Mutations in a nanobody designed against a YCII-related domain-containing protein

The target is a YCII-related domain-containing protein from Alphaproteobacteria: MALTAKYLFIVSMDVEPEYEDLFNDVYDREHVPNICKVPGVITAYRLKLEEAELSVGSRAANKSAETPQKYMAIYELERADIPGSDAWAAQAEIGLWSTKVRPHTLNRRHELRKIL

The starting nanobody, numbered sequentially along its chain, is: QVQLVESGGGSVQAGGSLRLSCAASGTDVRLYVMGWFRQAPGKEREGVAALSTMFGTTYYADSVKGRFTVSLDNAKNTVYLQMNSLKPEDTALYYCAATDTLGVRKFRPKSYDYWGQGTQVTVSA

All structures and binding effects here are model predictions, and experiments might show otherwise.

The first variant pairs L102I and G103V in CDR3, and with these introduced, the predicted affinity falls. In the starting design, binder Leu102 packs against target His110, while binder Gly103 grazes target Pro83, Trp88, Ala89 and Ala92. The variant has no reliable bound structure. Branching at residue 103 may crowd that surface, but the two effects cannot be separated. The starting design remains the baseline.

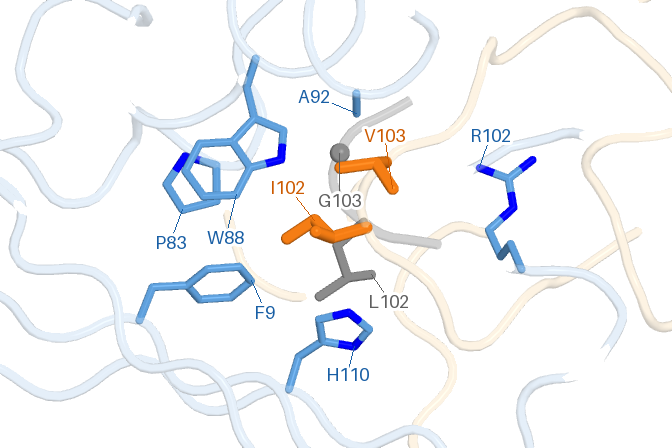
L102I and G103V near target Pro83, Trp88 and His110, with old side chains gray, new ones orange and target residues blue. In every panel, a dashed line is a polar contact in that particular model; the description keeps to bonds found in a majority of the models.

By the model's reckoning, the CDR2 variant M54Y, F55E and Y59T is a weaker binder than the baseline. Binder Met54 originally rests on target His110 and Leu112, binder Phe55 covers target Phe9, Asp81, Pro83 and Gly84, and binder Tyr59 hydrogen-bonds to the Gly84 backbone. No dependable pose emerges after the changes. Trading a ring for a negative charge beside target Asp81 is one plausible cost, and all three mutations are dropped.

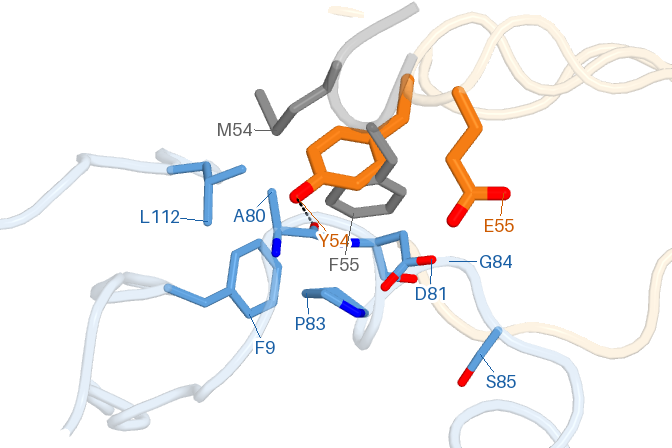
M54Y and F55E with target Phe9, Asp81, Pro83 and Leu112.

Under R105F in CDR3, the interface is predicted to become stronger. Binder Arg105 lies along target Ala89, Ala90 and Glu93, forming a salt bridge with the glutamate. Phe105 keeps the packing and extends it to target Asp86, although that bridge disappears, as does one between binder Asp100 and target Arg102. This alanine-rich helical face apparently rewards a flat nonpolar ring more than a charge pair. The variant becomes the baseline.

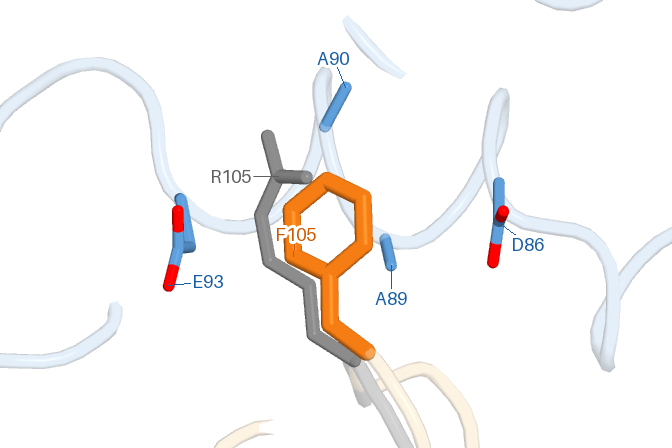
R105F with target Asp86, Ala89, Ala90 and Glu93.

With D100E, F105W and D113E introduced in CDR3, the computed affinity falls sharply. In the baseline, binder Asp100 and Asp113 pair with target Arg108 and Arg102 respectively, and binder Phe105 sits on the helix. Each mutation preserves chemical character but adds size, which may disturb the fit, though the model cannot place this variant with confidence. None is retained.

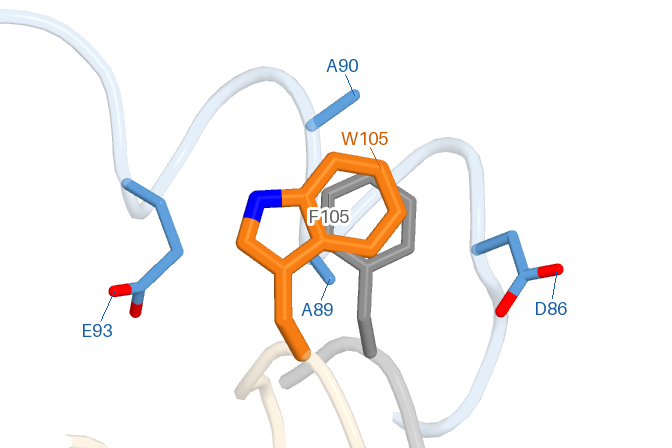
F105W with target Asp86, Ala89, Ala90 and Glu93.

The model rates the G103L variant a far weaker binder than the baseline. Binder Gly103 only skims target Pro83, Trp88, Ala89 and Ala92, yet leucine here is enough to leave the pose uncertain. The position probably lacks room for a bulky side chain, or needs a backbone conformation that glycine adopts easily. Glycine stays.

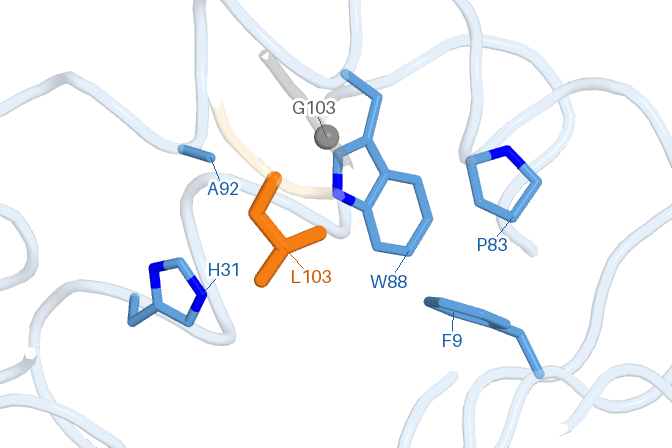
G103L with target Phe9, Pro83, Trp88 and Ala92.

Under F55V, D100E and F105W, the modelled interface becomes much weaker, with no trustworthy pose. Valine removes the ring that binder Phe55 lays on target Phe9 and Pro83, while the other mutations enlarge the binder residues facing target Arg108 and the helix. D100E and F105W have now shared two large losses, but neither is tested alone. The baseline is unchanged.

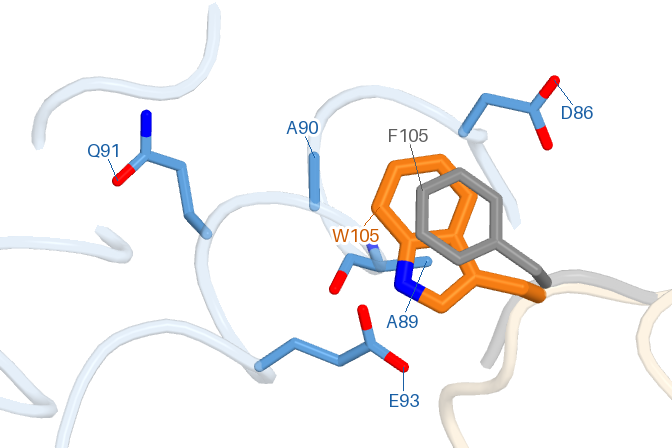
F105W, with the variant laid onto the earlier design's pose, beside target Asp86, Ala89, Ala90 and Glu93.

With T101D, G103Y and V104S introduced in CDR3, the expected affinity drops steeply. Beforehand, binder Thr101 hydrogen-bonds to and packs against target Arg102, and binder Val104 brushes target Ala89. The new contacts cannot be resolved. Given the leucine result, the large tyrosine at binder position 103 could account for the loss, which therefore says little about the other two mutations. The variant is discarded.

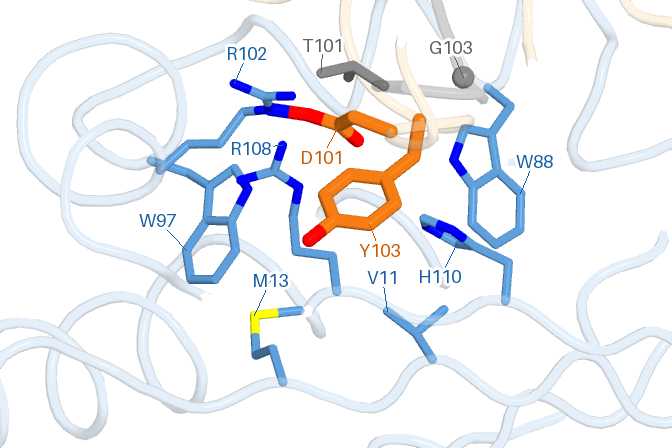
G103Y and T101D with target Trp88, Trp97, Arg102, Arg108 and His110.

By the model's reckoning, the variant with R30N and L102V is a stronger binder than the baseline. Binder residue 30, in CDR1, makes no lasting target contact in either form at this stage. Binder Val102 keeps leucine's contact with target His110 and adds Phe9 and Pro83, and binder Asp100 regains its salt bridge with target Arg102. The shorter side chain may let the loop settle closer, although R30N could also contribute. Both mutations carry forward.

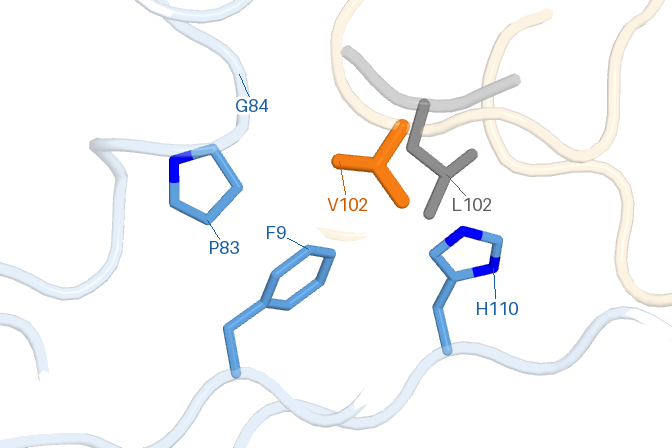
L102V with target Phe9, Pro83, Gly84 and His110.

Under M54Y alone, the interface is predicted to become far weaker. Binder Met54 now packs on target Phe9 and His110, whereas Tyr54 lies on target Glu111 and Leu112 and hydrogen-bonds to the Leu112 backbone. Binder Thr101 gains packing on target Arg102, but binder Tyr32 loses its packing and backbone hydrogen bond with target His110, and binder Phe55 leaves target Asp81. The rigid ring seems to displace neighbors that flexible methionine accommodates, so Met54 stays.

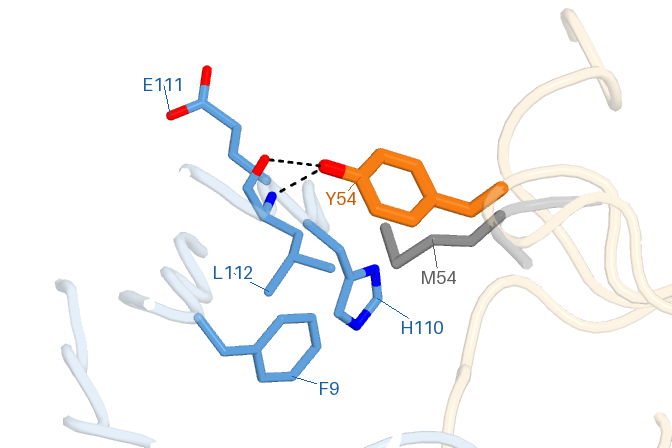
M54Y with target Phe9, His110, Glu111 and Leu112.

With V29P, D100E and V102T introduced, the predicted affinity falls markedly, and no convincing complex forms. Binder Val29 has no stable target contact, but proline could reshape CDR1. Glutamate lengthens the binder side chain that bridges target Arg102 and Arg108, and threonine brings a hydroxyl to the site bounded by target Phe9, Pro83 and His110. Any of these could be responsible, and none is kept.

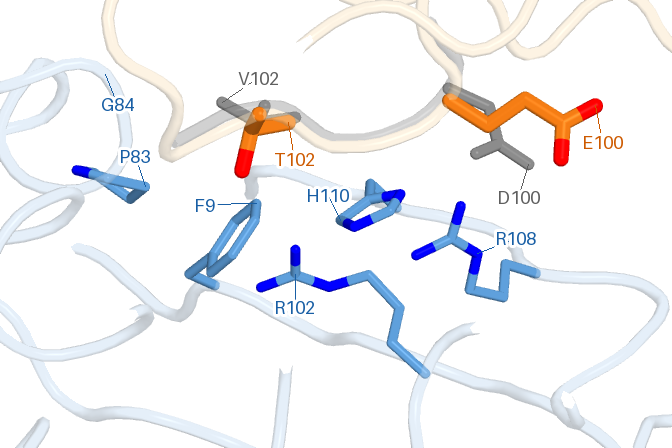
V102T and D100E with target Phe9, Pro83, Arg102, Arg108 and His110.

The model ranks the D28T, F55Y and T101D variant as a stronger binder than the baseline. Binder Tyr55 exchanges phenylalanine's contacts with target Pro83 and Gly84 for Ala80 and Leu112, keeps Asp81, and hydrogen-bonds to the Ala80 backbone. Binder Asp101 replaces a hydrogen bond to target Arg102 with salt bridges to Arg102 and Arg108, while binder residue 28 stays out of steady contact. Binder Tyr32, Met54 and Thr99 also gain contacts with target Arg109, Glu111 and Arg102 respectively. The new hydroxyl and charge both appear well matched, though neither is isolated. This variant becomes the baseline.

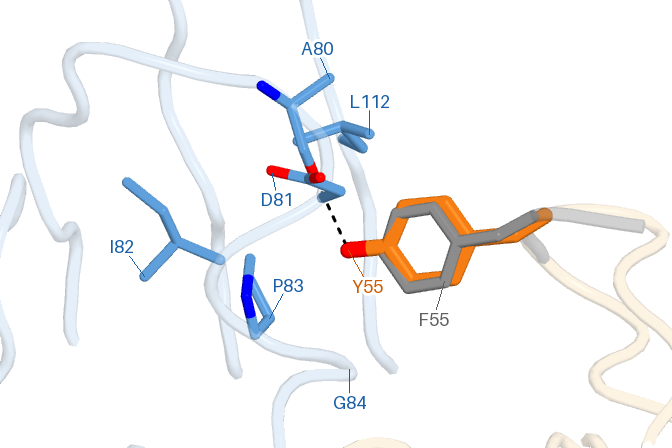
F55Y with target Ala80, Asp81, Pro83, Gly84 and Leu112.

Under V29L and F105V, the computed interface becomes much weaker, and the binder's placement is uncertain. Binder Val29 does not engage the target steadily, whereas binder Phe105 spans target Asp86, Ala89, Ala90 and Glu93. Valine is probably too small to cover that face, although an effect of V29L on CDR1 cannot be excluded. Both are rejected.

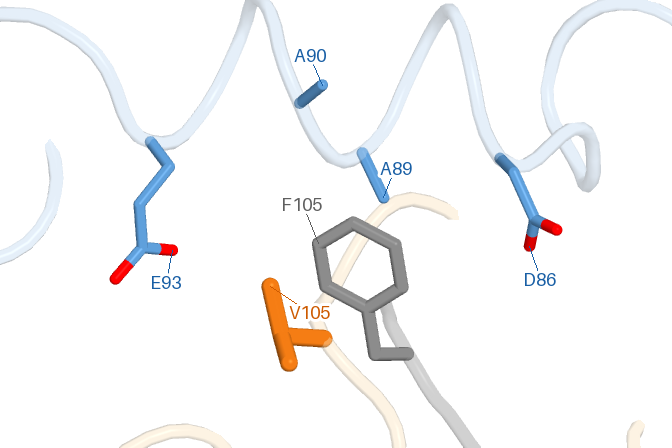
F105V with target Asp86, Ala89, Ala90 and Glu93.

With M34R in CDR1 and F107L in CDR3 introduced, the predicted affinity rises. Neither binder position holds a steady target contact before or after. Elsewhere, binder Asp101 gains packing on target His110 but loses its bridge to target Arg108, which binder Asp113 picks up. The binder's Met54 contact with target Glu111 and Thr99 bond to target Arg102 also lapse. These shifts do not clearly explain the gain, which may be indirect. Both mutations join the baseline.

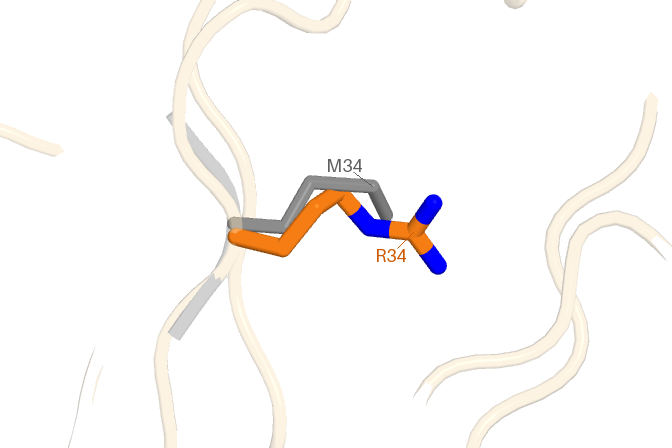
M34R, with no target residue close enough to be drawn.

By the model's reckoning, the variant with Y55D and D100I is a far weaker binder than the baseline. Binder Asp55 keeps none of tyrosine's contacts, perhaps being too short and repelled by target Asp81. Binder Ile100 still packs on target Arg108 but cannot form aspartate's salt bridges. Although binder Asp101 regains Arg108, hydrogen bonds are lost from binder Asn30 to the target Arg108 backbone and from the binder Val102 backbone to target His110. The baseline stands.

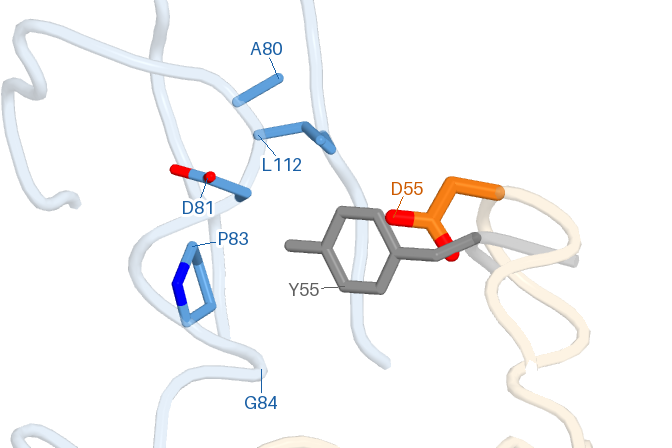
Y55D with target Ala80, Asp81, Pro83, Gly84 and Leu112.

Under D100V and K110D in CDR3, the interface is expected to become weaker. Binder Val100 packs on target Arg108 and bonds through its backbone to target His110, but forfeits the bridges to both arginines. Binder residue 110 loses a marginal contact with target Glu93. Binder Met54 gains target Leu112, and binder Asp101 trades target His110 for Arg108, while the same Asn30 and Val102 hydrogen bonds disappear. Those losses recur with both nonpolar replacements, suggesting that Asp100 helps organize its surroundings. The variant is not adopted.

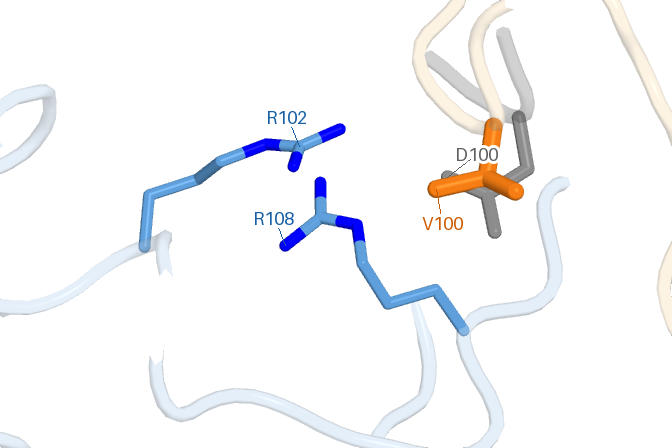
D100V with target Arg102 and Arg108.

The best design overall carries D28T, R30N, M34R, F55Y, T101D, L102V, R105F and F107L, and is predicted to bind far better than the start, with a confidently modelled interface: QVQLVESGGGSVQAGGSLRLSCAASGTTVNLYVRGWFRQAPGKEREGVAALSTMYGTTYYADSVKGRFTVSLDNAKNTVYLQMNSLKPEDTALYYCAATDDVGVFKLRPKSYDYWGQGTQVTVSA

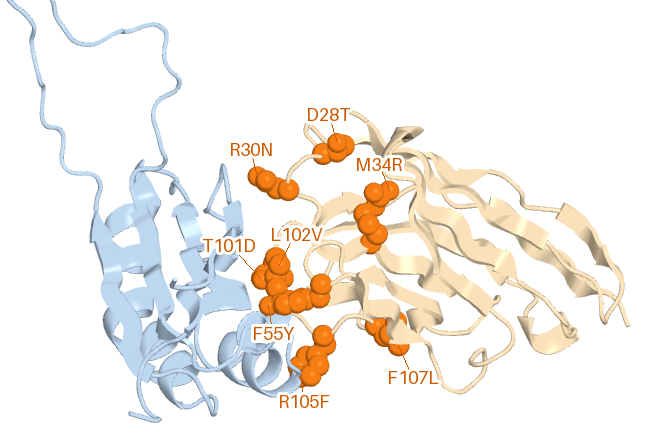
The whole final complex, with the target pale blue, the binder pale orange and side chains that differ from the start as orange spheres.

The predictions favor short acidic side chains, binder Asp100, Asp101 and Asp113, facing target Arg102 and Arg108. They favor compact, nonpolar binder Val102 and flexible Met54 at target Phe9 and His110, binder Tyr55 by target Ala80 and Leu112, and binder Phe105 across the target helix at Ala89 and Ala90. Hydrogen bonds from binder Asn30, Tyr32 and Lys106 to the target backbone complete the interface. The clearest things to avoid are bulk at binder position 103 and tyrosine at 54. On less direct evidence from combined mutations, the predictions also disfavor replacing binder Asp100, placing an acidic or small residue at 55, and substituting tryptophan or valine at 105.